# Redesigning a nanobody against a bacterial protein kinase domain-containing protein

Target, a bacterial protein kinase domain-containing protein (possibly one domain of it): MVHDGQLLAVFNSAHRVMKAENILKKNGITILLIPAPRALSTDCGLAIRFNGDLLDTVLQELTSENLLPAIIYRKISDSNYEPIWKP

Starting nanobody, numbered sequentially: EVQLVESGGGLVQPGGSLRLSCAASGFVFQFYVMSWVRQAPGKGLEWIGEIDVDGSTKYNPSLKSLVTISRDNSKNTLYLQMNSLRAEDTATYYCTAKLYLLVPRPDDERYWGQGTTVTVSS

This is the structural model for those sequences.
Amino acid sequence: MVHDGQLLAVFNSAHRVMKAENILKKNGITILLIPAPRALSTDCGLAIRFNGDLLDTVLQELTSENLLPAIIYRKISDSNYEPIWKP
Amino acid sequence: EVQLVESGGGLVQPGGSLRLSCAASGFVFQFYVMSWVRQAPGKGLEWIGEIDVDGSTKYNPSLKSLVTISRDNSKNTLYLQMNSLRAEDTATYYCTAKLYLLVPRPDDERYWGQGTTVTVSS
């Protein structure tokens, strides 16, 4: 379940999303690996969900590991996601 | 923690030039839109200009001929070059940073430095 205002990081491969999840969890950052919502086009069907206030922290950690997502969306309402960031 | 530290301010004579620096840390500098804002004594904030993630710049039209903004992503540093300085350019100059977002919102977080003071006086 994705709540309004939460962010979804979408990756181009399952390998990358799993490494990103591991890195973020290892560093104590609150995230959840979820099936990507059907409304979003994804290559691997997985996304990392996290709260909006963690955006800077997530980007900083993933940059240091060269594991940046392909795109980050913000949940606006029900099925509405807006793209807010990409490399 | 996010830090923006301006430097290079001081006393300069009218007609002179000055380059200000803003050292950034605590965020991925290359993903941020960087800007300069100044505040003359007893006045409100005046936007000087900004430099986007791709290096493109926008300037306050009234200052465009006097200022140049640049960035060096390898040094996490923002610069402001000011030429032909006048007494009215006396102000505290602030560096700001905002994460580049595809869909920006008014309440998106902006970071501010503590400022560096420029005094233009004979």

All structures and outcomes here come from a structure prediction model, and real binding may differ.

## Round 1: L99F

Problem: The starting nanobody is our first template. How does the aromatic replacement L99F fare in CDR3?

Solution: It scores below the template. L99 rests against the target's helical L55 and L59, whereas the variant cannot be placed reliably. The ring may fit this hydrophobic patch poorly.

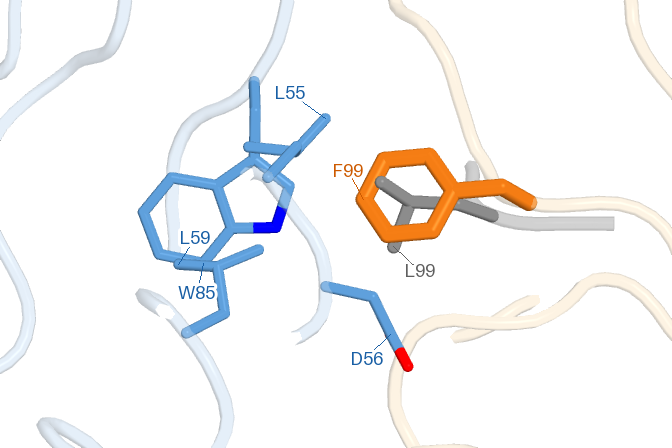
L99F, with the old side chain gray, the new one orange, and target L55, D56, L59 and W85 blue. These views use one predicted model apiece and draw its polar contacts as dashes; the discussion ignores those that don't recur across predictions.

## Round 2: L102V

Problem: What does shortening another CDR3 leucine, through L102V, do?

Solution: It is predicted to diminish binding. L102 lies against target strand residues P83, I84 and W85, making a backbone-to-backbone hydrogen bond with I84. Valine may lack the necessary reach, though its binding geometry is uncertain.

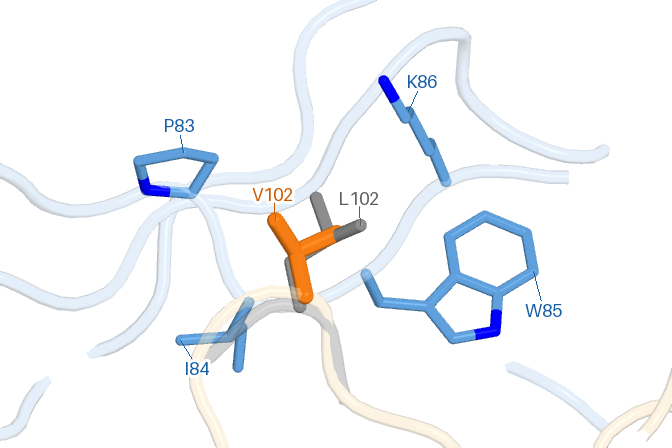
L102V beside target P83, I84, W85 and K86.

## Round 3: Y100R

Problem: How does a positive charge fare in CDR3, with Y100R?

Solution: The variant scores above the template and takes its place. Tyrosine and arginine both merely graze target I84 and W85, so the contacts do not explain the gain.

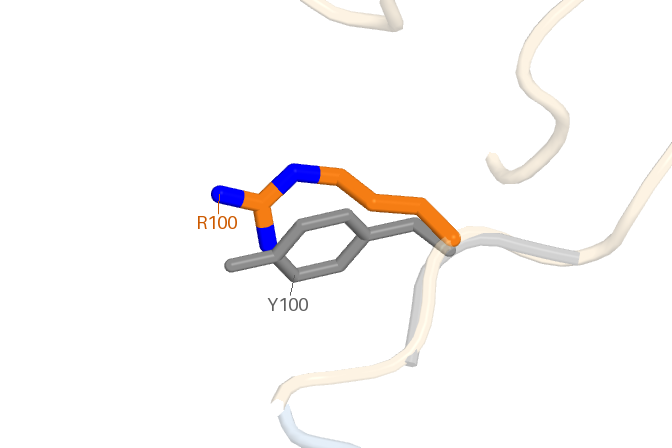
Y100R, with no target residue near enough to draw.

## Round 4: G26A, L99I, L102Y

Problem: What happens when G26A in CDR1 joins L99I and L102Y in CDR3?

Solution: Together they score below the template. G26 only brushes target Q60, but the leucines cover the target's helix and strand, both touching its W85. Reshaping them may spoil that fit, but no dependable complex emerges and no replacement is isolated.

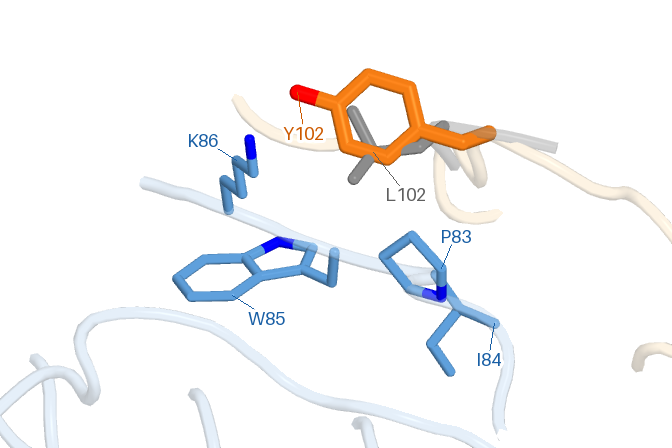
L102Y beside target P83, I84, W85 and K86.

## Round 5: L102G

Problem: What if L102G removes this side chain altogether?

Solution: Predicted binding diminishes sharply, and the model finds no convincing arrangement. Glycine cannot reproduce leucine's packing along target P83 to K86, and its flexibility may loosen the backbone pairing.

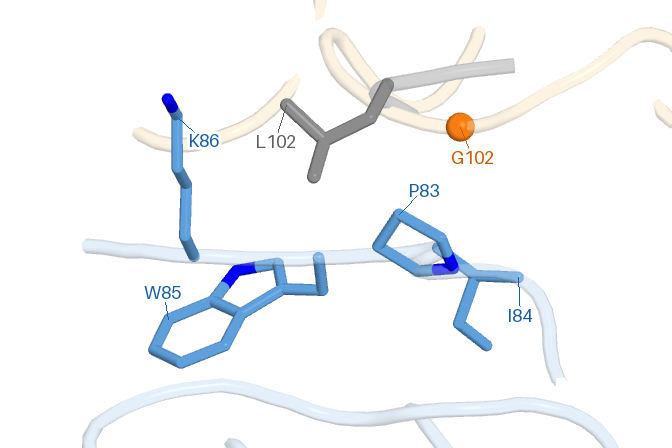
L102G beside target P83, I84, W85 and K86.

## Round 6: Y32H, K98R

Problem: How do Y32H in CDR1 and K98R in CDR3 fare together?

Solution: They are predicted to boost binding, and both enter the template. H32 keeps tyrosine's hydrogen bond to target D56 using a smaller ring, while neither K98 nor R98 consistently touches the target. Either replacement could be responsible.

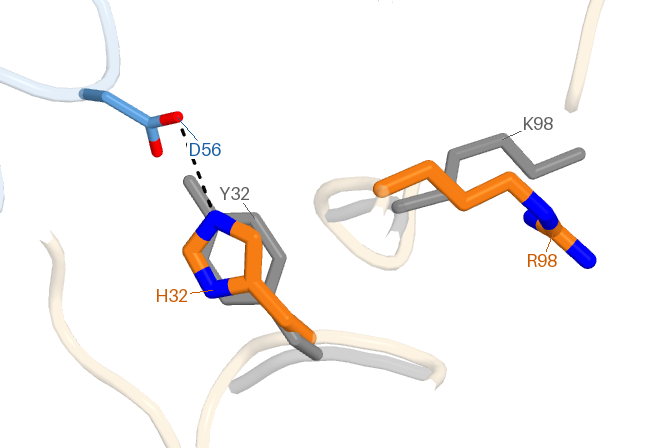
Y32H and K98R with target D56.

## Round 7: F31W, R100L, V103E

Problem: What follows from F31W in CDR1 with R100L and V103E in CDR3?

Solution: The design scores far below the template, with no trustworthy placement. In the template, F31 meets target L68 and W85, R100 skims that tryptophan, and V103 touches target E82. A bulkier ring might crowd the interface, or glutamate might repel that acid; the earlier arginine is also lost.

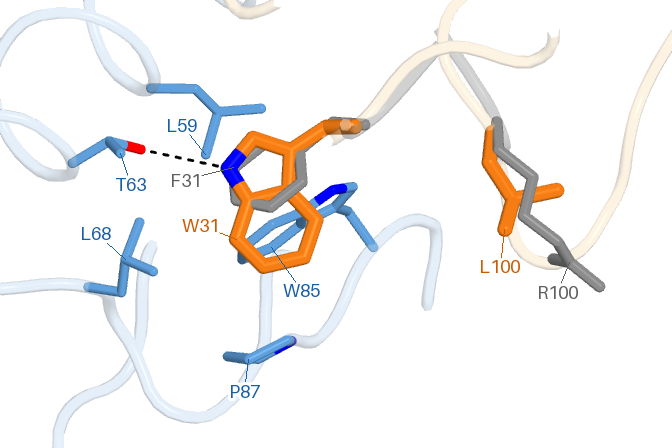
F31W and R100L with target L59, T63, L68, W85 and P87.

## Round 8: F31L, Y111W

Problem: What about F31L in CDR1 alongside Y111W in CDR3?

Solution: This pair scores below the template. L31 keeps target W85 but trades target L68 for L59. W111 still touches target D56 but loses tyrosine's hydrogen bond, and V103 leaves target E82. Binder E109 also approaches the similarly charged target D56. New hydrogen bonds from R100 to the backbone of target K86 and P87 apparently cannot compensate.

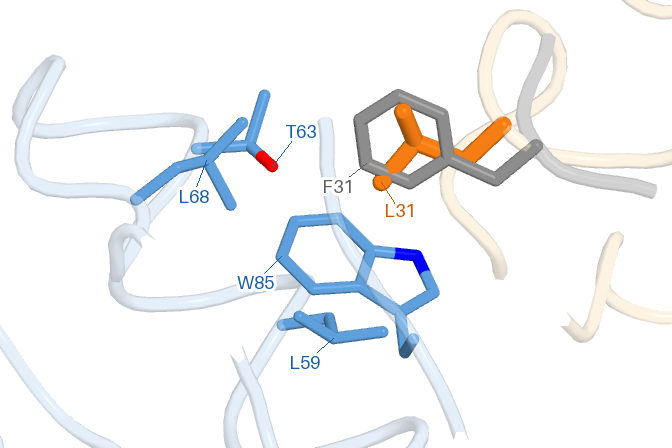
F31L among target L59, T63, L68 and W85.

## Round 9: F27A, F31V

Problem: How does CDR1 respond when F27A and F31V remove two rings?

Solution: Binding is predicted to diminish. F27 grazes target D56 and Q60, while A27 settles against target T63. V31 reaches target L59 instead of L68 and W85, and binder V28 loses target Q60 and T63. The lost packing plausibly outweighs the new.

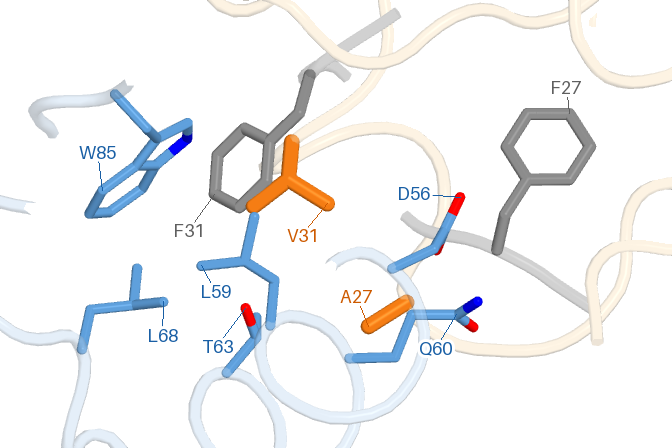
F27A and F31V with target D56, L59, Q60, T63, L68 and W85.

## Round 10: L99H

Problem: What does a polar ring do in CDR3, with L99H?

Solution: It scores far below the template. L99 nestles against target L55, L59 and W85, where histidine's nitrogens would probably lack hydrogen-bond partners. That is an inference, as the variant's position is unresolved.

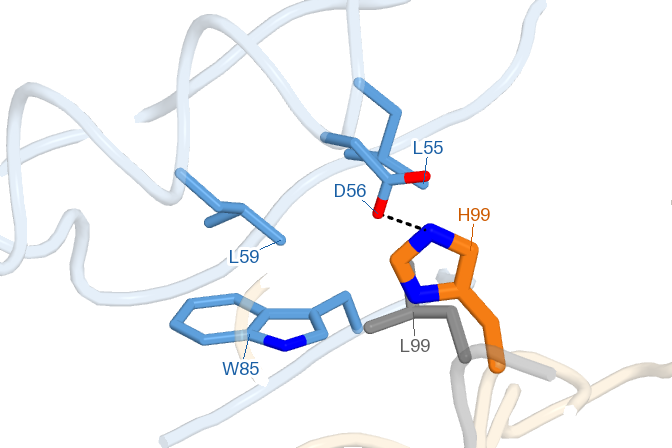
L99H beside target L55, D56, L59 and W85.

## Round 11: V28I, L99G, R105Y

Problem: How does V28I in CDR1 combine with L99G and R105Y in CDR3?

Solution: Expected binding diminishes greatly, and no reliable complex appears. Glycine removes leucine's hydrophobic packing, tyrosine cannot replace R105's salt bridge to target E82, and isoleucine adds bulk where V28 meets target Q60 and T63. Their effects cannot be separated.

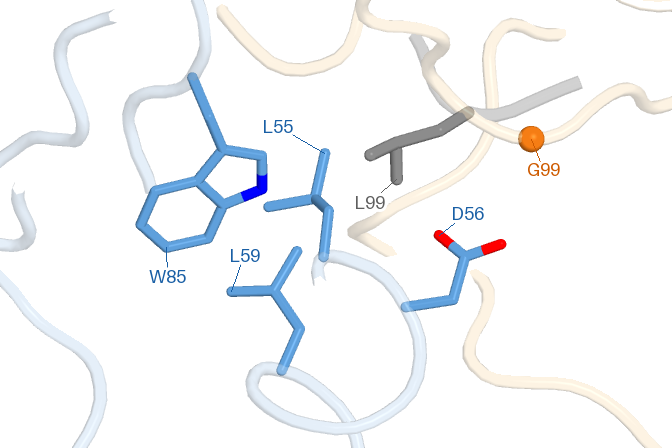
L99G beside target L55, D56, L59 and W85.

## Round 12: F31L

Problem: What does F31L do alone?

Solution: It scores below the template. Leucine again exchanges target L68 for L59. R100 gains a hydrogen bond to the backbone of target K86, but H32 loses its bond to target D56. Hydrophobicity alone seems insufficient here, and phenylalanine's reach and shape probably matter.

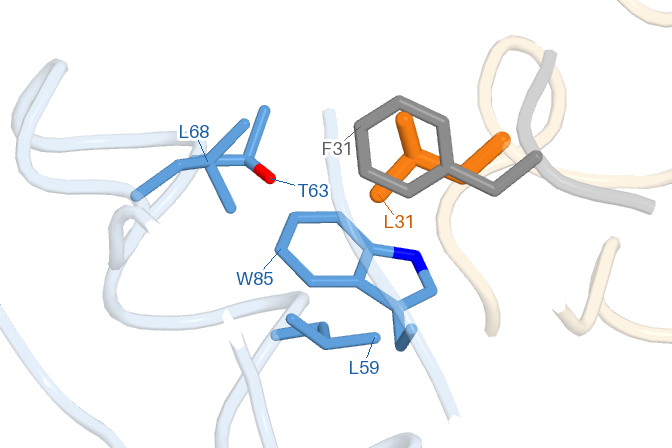
F31L among target L59, T63, L68 and W85.

## Round 13: L101W, L102V

Problem: What if L101W enlarges one CDR3 residue while L102V shrinks its neighbor?

Solution: The result scores far below the template. W101 presses against target I84, which L101 only brushes. V102 retains the backbone bond but loses target K86, while H32's bond to target D56 and V103's contact with target E82 disappear. Closer packing at one spot may cost contacts elsewhere.

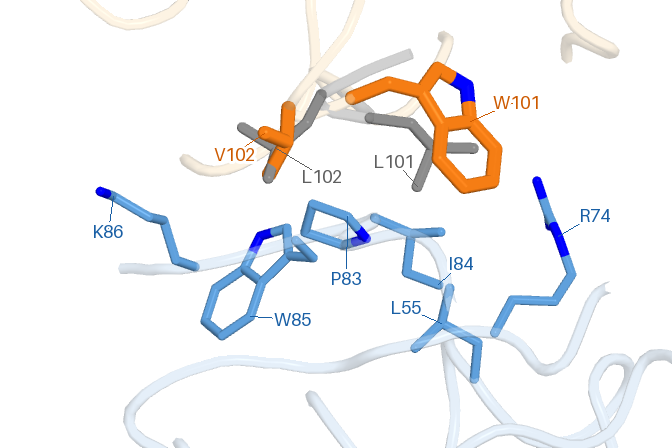
L101W and L102V with target L55, R74 and P83 to K86.

## Round 14: F27D, R105P

Problem: How do F27D in CDR1 and R105P in CDR3 fare?

Solution: They are predicted to diminish binding greatly. D27 meets target T63, while V28 shifts from that residue to target L59. P105 makes no lasting contact, giving up the salt bridge to target E82. That loss may outweigh relief from the positive charge of target R74, though F27D could also contribute.

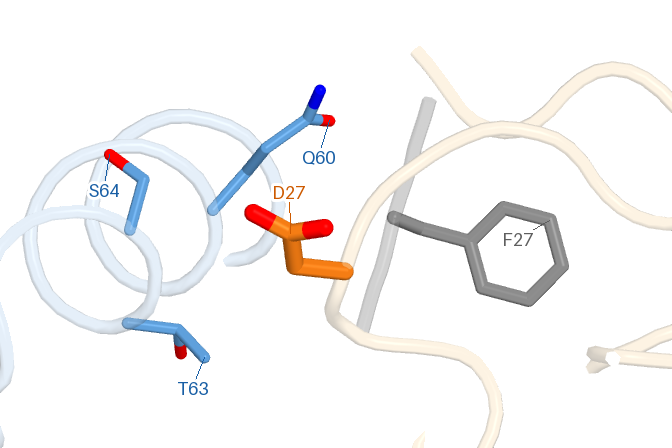
F27D, with the old binder laid onto the new pose, near target Q60, T63 and S64.

## Round 15: V33I, V53T, E109K

Problem: What comes of V33I in CDR1, V53T in CDR2 and E109K in CDR3?

Solution: The trio scores above the template and is carried forward. None of these positions holds a steady target contact before or after, leaving the gain unexplained. E109 lies near target D56 in the starting design, so charge reversal might help, but it is not tested alone.

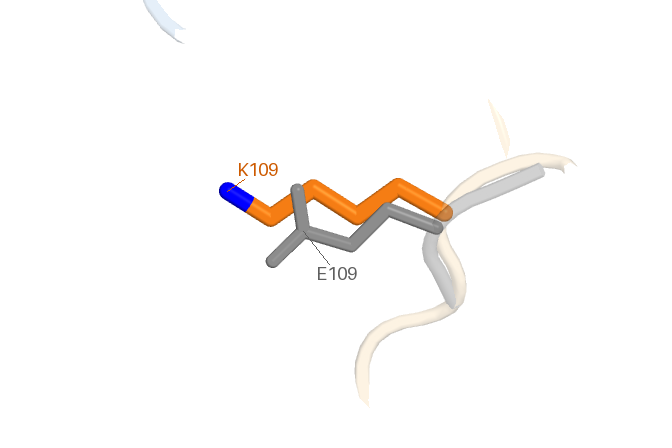
E109K, with no target residue near enough to draw.

## Round 16: G26H, L102Q

Problem: What happens with two polar replacements, G26H in CDR1 and L102Q in CDR3?

Solution: They score far below the template. H26, like glycine, hardly reaches target Q60. Q102 preserves the backbone bond and packing with target I84 and still touches target W85, but loses target P83 and K86. Backbone pairing probably needs a well-fitting hydrophobic side chain beside it.

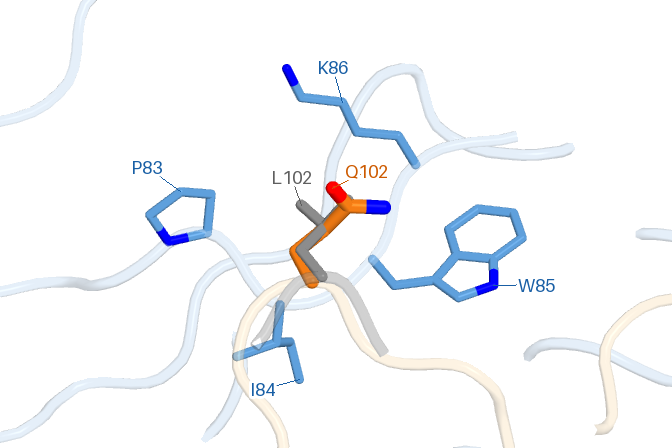
L102Q beside target P83, I84, W85 and K86.

## The resulting design

The best design carries Y32H, V33I, V53T, K98R, Y100R and E109K. It scores far above the starting nanobody, and its interface is predicted with moderate confidence.

Final sequence: EVQLVESGGGLVQPGGSLRLSCAASGFVFQFHIMSWVRQAPGKGLEWIGEIDTDGSTKYNPSLKSLVTISRDNSKNTLYLQMNSLRAEDTATYYCTARLRLLVPRPDDKRYWGQGTTVTVSS

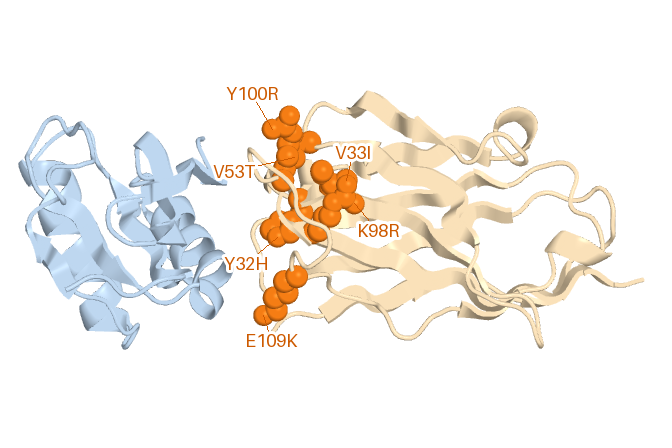
The final complex, with the target pale blue, the binder pale orange and side chains that differ from the start as orange spheres.

## What this target wants

The predictions favor closely fitted hydrophobic side chains around target W85. Binder L99 also covers target L55 and L59, F31 reaches target L68, and L102 follows target P83 to K86 while pairing with the backbone of I84. Every variant altering these three binder positions scores below its template, so larger, smaller and polar replacements there all look best avoided.

Around this core, the favored design keeps aliphatic V28 against target Q60 and T63, and L101 against target I84. H32 and Y111 offer hydrogen bonds to target D56, and positive R105 pairs with target E82. Removing the polar bonds of R105 or Y111 is disfavored, though only tested in combinations. The predicted gains preserve these interactions and mostly change positions with little direct contact, twice making CDR3 more positive.